User: What surface does this minibinder cover on its target, an archaeal DUF47 domain-containing protein?

Target: MELTKKFREYISLYANGNLEEASKCYEEIFKLEREADDEKERIISEVSRGPFHPLDREDIIRLVLSMDDIAANLKSASRKLLYSNPSEAPDEVKKGLIELTKLLEEIVSRLGETLDALISGSKETLKLADLVERKEEEIDEFRHELIAKILEWGDSAKRLSRVLIVKEAVENIEAASDKAEDVADVIRSIVAVGPL

Starting binder: MSKEEILKRVEELKEEAEEALKNVKEFKSIEDAKEKADKLRDEVRKLEEDAGDDEEILRALLYVTFLLEILRILILPRIL

Here is the predicted structure of the unmutated complex.
Amino acid sequence: MELTKKFREYISLYANGNLEEASKCYEEIFKLEREADDEKERIISEVSRGPFHPLDREDIIRLVLSMDDIAANLKSASRKLLYSNPSEAPDEVKKGLIELTKLLEEIVSRLGETLDALISGSKETLKLADLVERKEEEIDEFRHELIAKILEWGDSAKRLSRVLIVKEAVENIEAASDKAEDVADVIRSIVAVGPL
Amino acid sequence: MSKEEILKRVEELKEEAEEALKNVKEFKSIEDAKEKADKLRDEVRKLEEDAGDDEEILRALLYVTFLLEILRILILPRIL
């Protein structure tokens, strides 16, 4: 959970106008995203070797690609926000970024629990995967509300480019939550085939 | 190495991998977990070379490989 915790710290610093500290926090996010990408490449390399694996090779690849996409989206969101000035954004937009990031941390935490349950053979695995899906639906609904506030800001903003880059960062955060749901879908597929 | 020596080492690696999986959340850092996974994978690779076409050894190594794949998959949530 280090990346999502760092991203939450980054958003708090950004929303409070502490851009120098947010930029340092971005450097940590960048390093964590590289670590996730490296682990994805290691797993893909390992599953490409040998003629047989107990877990389906395609499912493993789908899991790790989707998890890496979570990291990639959070890195992209944090990089984009450095091109904006939080003092130009309404307080309502900044508070929405904070709440959206809290929801993201919750879905990533739930996904970790779901993966742990899968590995331990828990009967709770499918229930936890359903909770990931429900959390993604909550995040998408909140995103729609936040986008509406961003568009209202855009009607009066002096710099449309600042509105657009913040909107794109919000879309990255939702995309990360969508990738968390994609991982949960692969977990459901593994459970459906594995018991047989 | 002899077949008996290889199988004994494979069993030791299996036990190390199982313990690492059981305690994956207790590693002091992500780097420690990555180092353990890398070490075990390197040992599996060396034993794969020694195993040749021996089906019993290769089957045992595949199970250890499965445990190591799981260990690596469990590292990703710790990064995220």

Advisor: It covers a largely helical face, where the target's hydrophobic Ile43, Ile60, Met67 and Leu115 are bordered by charged Glu39, Arg42, Glu46 and Arg49. It also reaches the target's N-terminus and the loop around Phe52. All structures and outcomes here are computed predictions, with no experimental measurement behind them.

User: What does Leu80Met do at the binder's C-terminus?

Advisor: Predicted binding is reduced. Methionine keeps the backbone hydrogen bonds to target Leu3 and Thr4 and still meets target Met67 and Ile70, but loses Ala71. Branched leucine probably fills this hydrophobic pocket better.

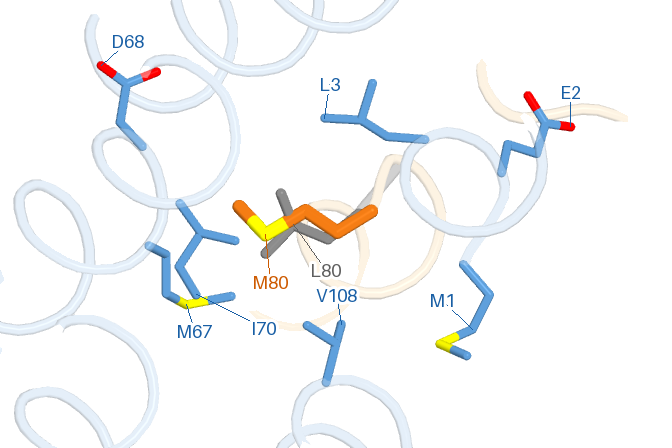
Leu80Met is shown with the old side chain gray, the new one orange, and target residues including Leu3, Met67 and Ile70 blue. In every panel, a dashed line is a polar contact in that particular model; the text follows the consensus of the predictions, so the two can differ.

User: And Leu62Ala, in the third helix?

Advisor: The calculation favors it, and it becomes the working design. Alanine touches target Phe52 as leucine did, so a smaller residue may sit more comfortably against that loop. Elsewhere, target Glu46 switches its salt bridge from binder Arg72 to Arg41.

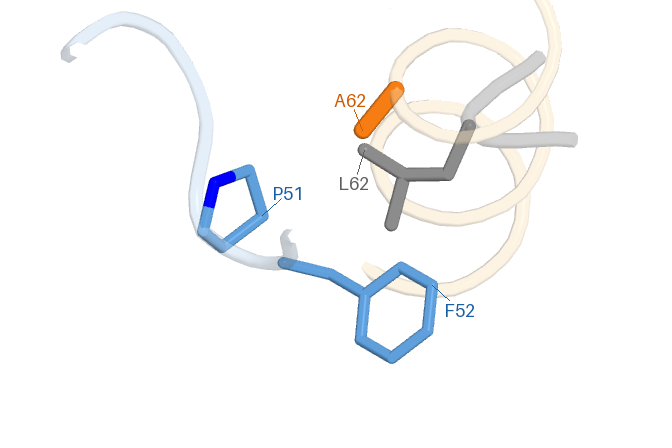
Leu62Ala is shown beside target Pro51 and Phe52.

User: What about Arg78Asn, near the end of that helix?

Advisor: It scores far below the working design. Asparagine retains the backbone hydrogen bonds to target Met1 and Glu2, but neighboring binder Ile79 loses its own to Glu2. Disturbed backbone pairing may contribute, though the contacts hardly explain so large a drop.

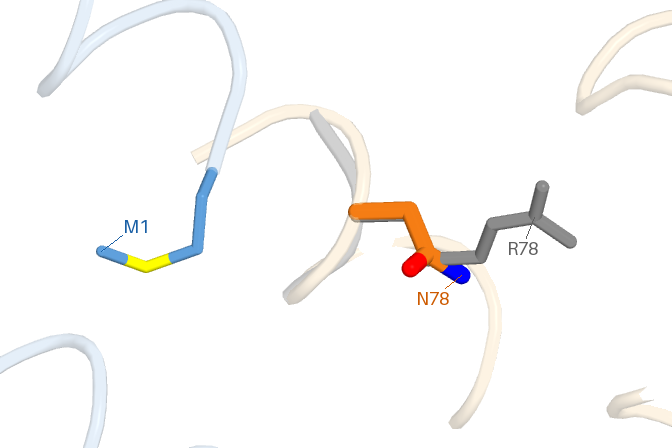
Arg78Asn appears with target Met1.

User: How does Arg72Tyr fare, midway along the binding surface of the third helix?

Advisor: The modelled interaction gets weaker. Arginine forms a salt bridge with target Glu39 while lying against Arg42 and Ile43. Tyrosine touches all of these and Glu46, but that packing apparently cannot replace the charge pair.

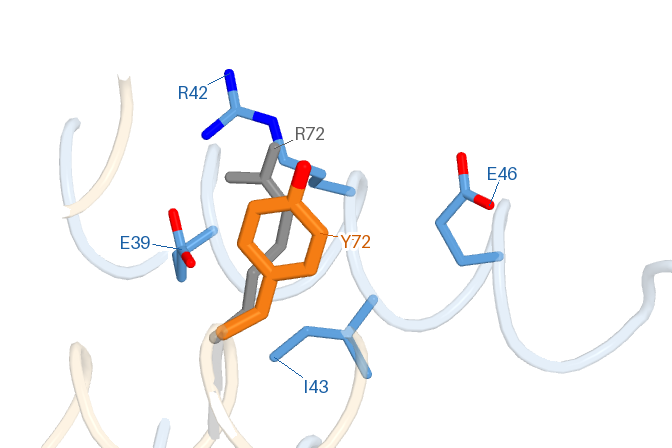
Arg72Tyr is drawn among target Glu39, Arg42, Ile43 and Glu46.

User: What happens with Leu80Arg?

Advisor: Predicted binding is sharply reduced. The binder's terminal residue gives up target Met67, Ile70 and Ala71, and its backbone bonds to Glu2 in place of Leu3 and Thr4. The cost of burying a charge likely drives it from the pocket and shifts the binder.

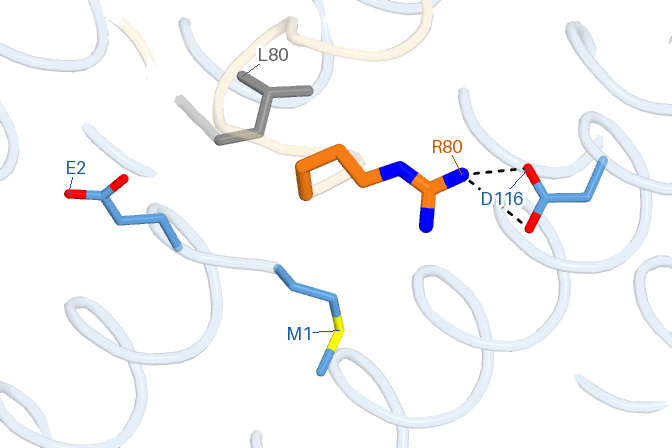
Leu80Arg is shown near target Met1, Glu2 and Asp116, with the old binder laid onto the new pose.

User: And Glu48Ile, in the second helix?

Advisor: Predicted binding is essentially unchanged, so glutamate stays. Its salt bridge to target Arg49 disappears, and isoleucine finds no lasting partner. That bridge may be worth little, or new packing elsewhere, such as binder Leu76 on target Ile43, may offset its loss.

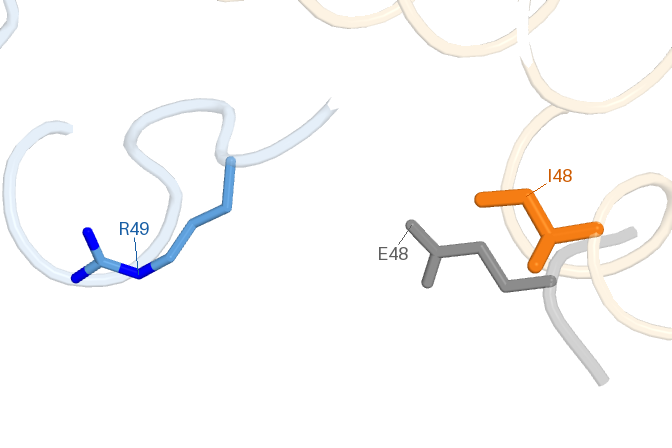
Glu48Ile appears with target Arg49.

User: What does Leu80Ser do?

Advisor: The calculation strongly disfavors it. Serine keeps hydrogen bonds to target Thr4, but loses the bond to Leu3 and all of leucine's hydrophobic packing. Together, the variants at this position suggest a pocket sensitive to both shape and polarity.

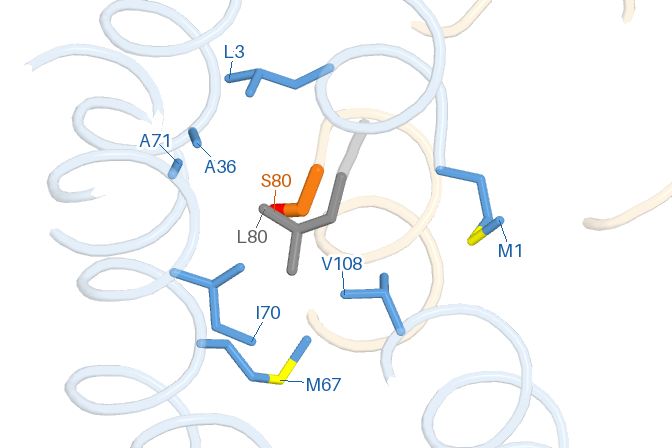
Leu80Ser is shown with target residues including Leu3, Met67, Ile70 and Ala71.

User: How about Arg72Phe?

Advisor: It scores below the working design. The ring rests against target Arg42, Ile43 and Glu46, but the salt bridge to Glu39 is gone. As with tyrosine, the likely cost is the missing positive charge.

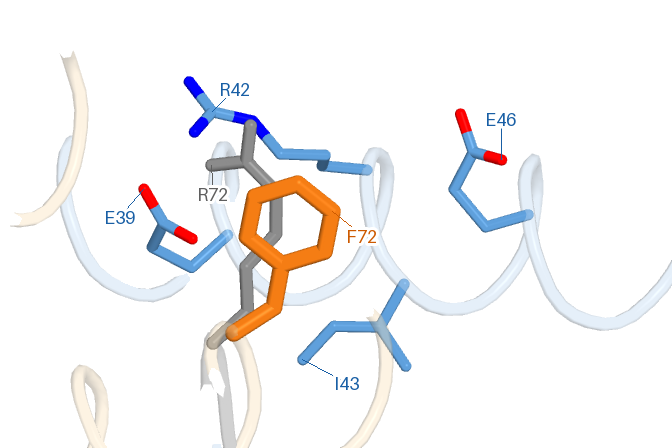
Arg72Phe is drawn among target Glu39, Arg42, Ile43 and Glu46.

User: What about Lys34Ile+Glu69Ile, in the second and third helices?

Advisor: The modelled interaction gets stronger, and both mutations join the working design. Binder Ile34 lies against target Glu39, as lysine did. At position 69, glutamate touched target Val47 and hydrogen-bonded to His53, whereas isoleucine contacts Glu46, Val47 and Ile60. Adding hydrophobic packing and removing an acid near target Glu46 plausibly helps, but neither mutation is seen alone, so the credit belongs to the pair.

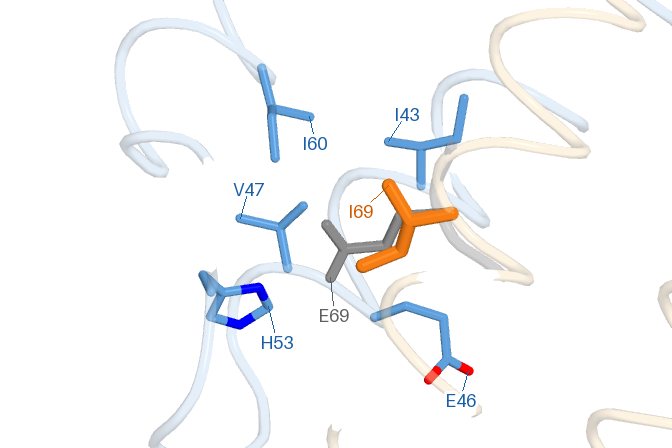
Glu69Ile is shown with target Ile43, Glu46, Val47, His53 and Ile60.

User: And Tyr63Phe, in the third helix?

Advisor: It scores about level with the working design and is not kept. Neither ring makes a steady contact with the target, so the hydroxyl seems unimportant to the interface.

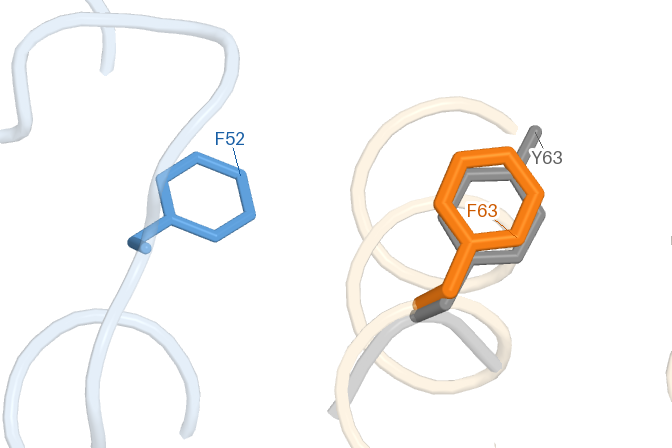
Tyr63Phe appears with target Phe52.

User: What comes of Glu31Lys+Ala62Ser?

Advisor: Predicted binding is about the same, so neither is carried forward. In the second helix, binder Glu31 sits near the like charge of target Glu35, while lysine has no stable partner. Binder Ala62 is by now out of regular contact, and serine adds a hydrogen bond to the backbone of target Phe52. Both changes look helpful, yet together they bring no clear gain.

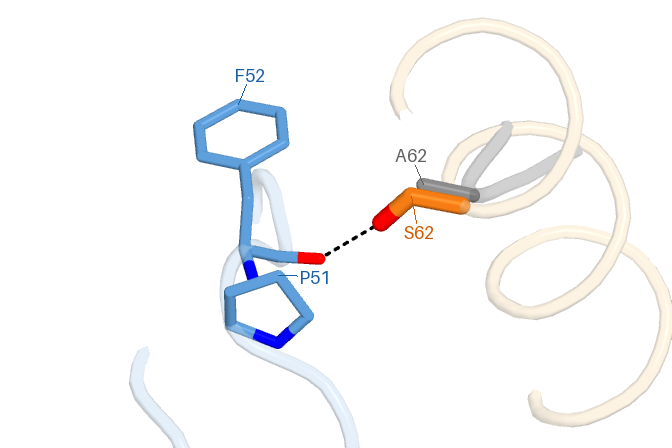
Ala62Ser is shown beside target Pro51 and Phe52.

User: And Glu11Lys+Asp32Glu, in the first and second helices?

Advisor: The calculation shows no real preference, and the working design stands. Neither position engages the target before or after, which probably explains why even a charge reversal is tolerated.

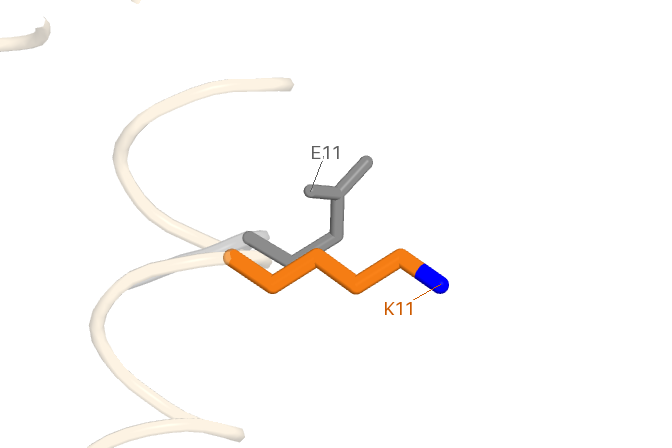
Glu11Lys is shown with no target residue close enough to draw.

User: How does Asp38Ile fare in the second helix?

Advisor: It is disfavored by the calculation. Aspartate forms a salt bridge with target Arg42, which isoleucine only grazes. The cost could come from losing the bridge or from placing a branched hydrophobic group in polar surroundings.

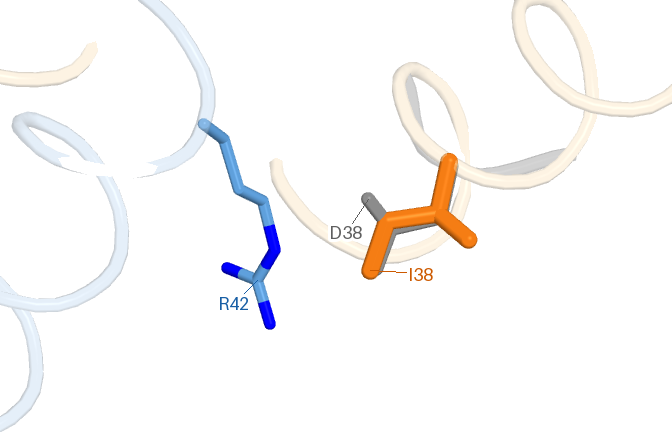
Asp38Ile appears with target Arg42.

User: What does Pro77Leu do, late in the third helix?

Advisor: Predicted binding is improved, and the mutation enters the working design. Leucine keeps proline's contacts with target Gly112 and Leu115, though the backbone hydrogen bond to Met1 goes. Nearby, binder Ile73 gains packing against target Leu63, Val64 and Leu115. Proline distorts helices, so replacing it may let this turn settle against the hydrophobic face.

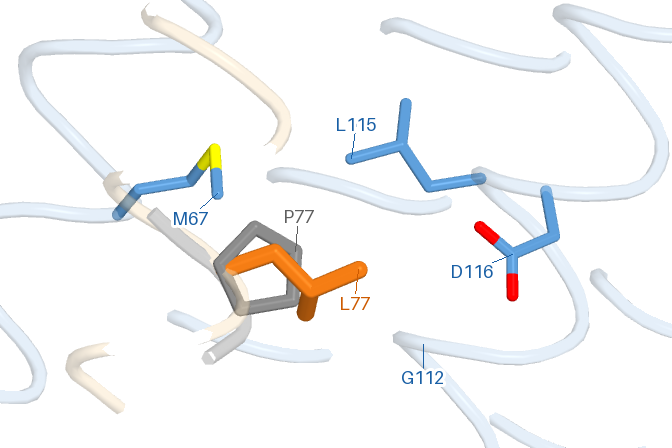
Pro77Leu is drawn with target Met67, Gly112, Leu115 and Asp116.

User: What about Ile57Glu+Phe66Trp, earlier in that helix?

Advisor: The modelled interaction is about as strong as before, and the pair is not adopted. Position 57 has no steady target contact with either residue. Tryptophan trades phenylalanine's contacts with target Pro54 and Leu55 for His53 and Ile60, while binder Ile69 loses Ile60. This looks like an even exchange of packing.

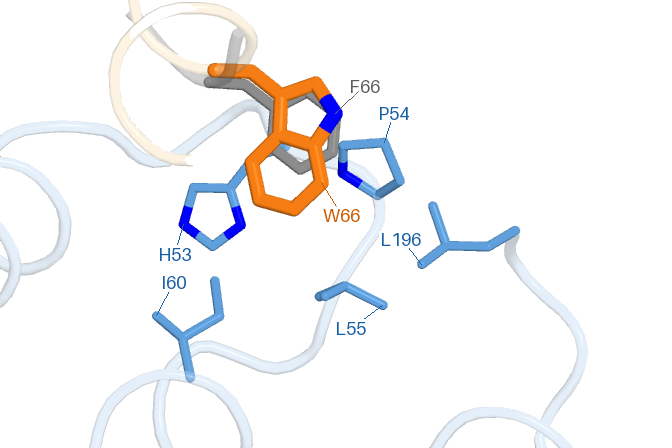
Phe66Trp is shown with target His53, Pro54, Leu55, Ile60 and Leu196.

User: And Asp38Asn?

Advisor: Predicted binding is effectively unchanged, and aspartate stays. Like isoleucine, asparagine loses the salt bridge and only brushes target Arg42. The bridge alone is therefore unlikely to explain the isoleucine result. Polarity or shape may matter more, although the two variants start from slightly different designs.

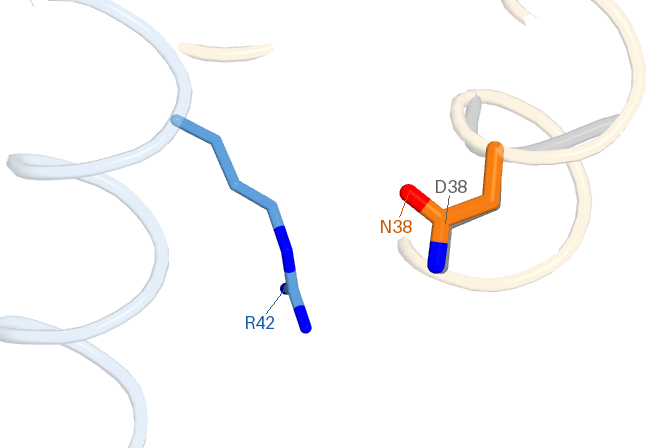
Asp38Asn appears with target Arg42.

User: What happens with Arg45Lys, in the second helix?

Advisor: It scores about even with the working design and is not kept. Arginine pairs with target Glu46 but also lies against the like-charged Arg49. Lysine holds neither contact, so an attraction and a repulsion may be lost together.

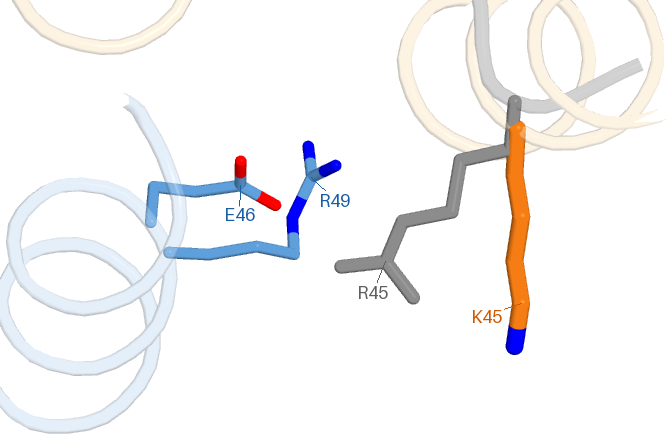
Arg45Lys is shown with target Glu46 and Arg49.

User: Which design ranks highest overall?

Advisor: The one carrying Lys34Ile+Leu62Ala+Glu69Ile+Pro77Leu. It scores far above the start, and its interface is predicted with confidence.

Final binder: MSKEEILKRVEELKEEAEEALKNVKEFKSIEDAIEKADKLRDEVRKLEEDAGDDEEILRALAYVTFLLIILRILILLRIL

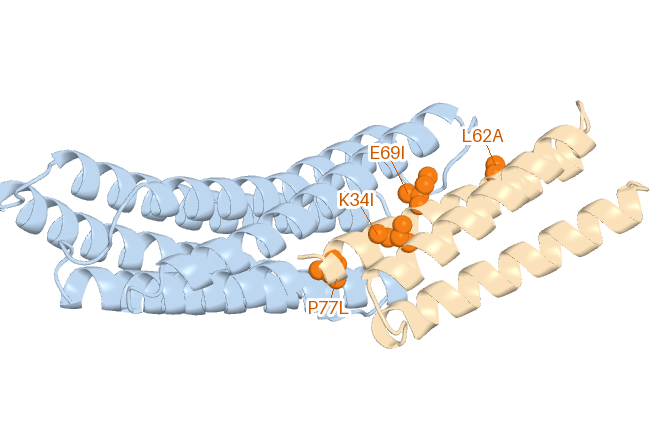
The whole final complex is shown with the target pale blue, the binder pale orange, and side chains that differ from the start as orange spheres.

User: What does this target want from a binder?

Advisor: The predictions favor a binder whose residues 78 to 80 pair their backbone with the target's N-terminus, with Arg78 retained and Leu80 filling the pocket at target Met67, Ile70 and Ala71. They favor a hydrophobic third-helix face carrying Ile73, Leu76 and leucine over proline at 77, along with the Ile34 and Ile69 pair and a small residue at 62. Along the charged border, they prefer binder Arg72 opposite target Glu39, and a small polar residue at 38 opposite target Arg42.

The binder's salt bridges from positions 45 and 48 appear individually dispensable. The changes to avoid, by these calculations, are aromatic rings at 72, isoleucine at 38, methionine at 80 and, above all, asparagine at 78 or a charged or small polar residue at 80.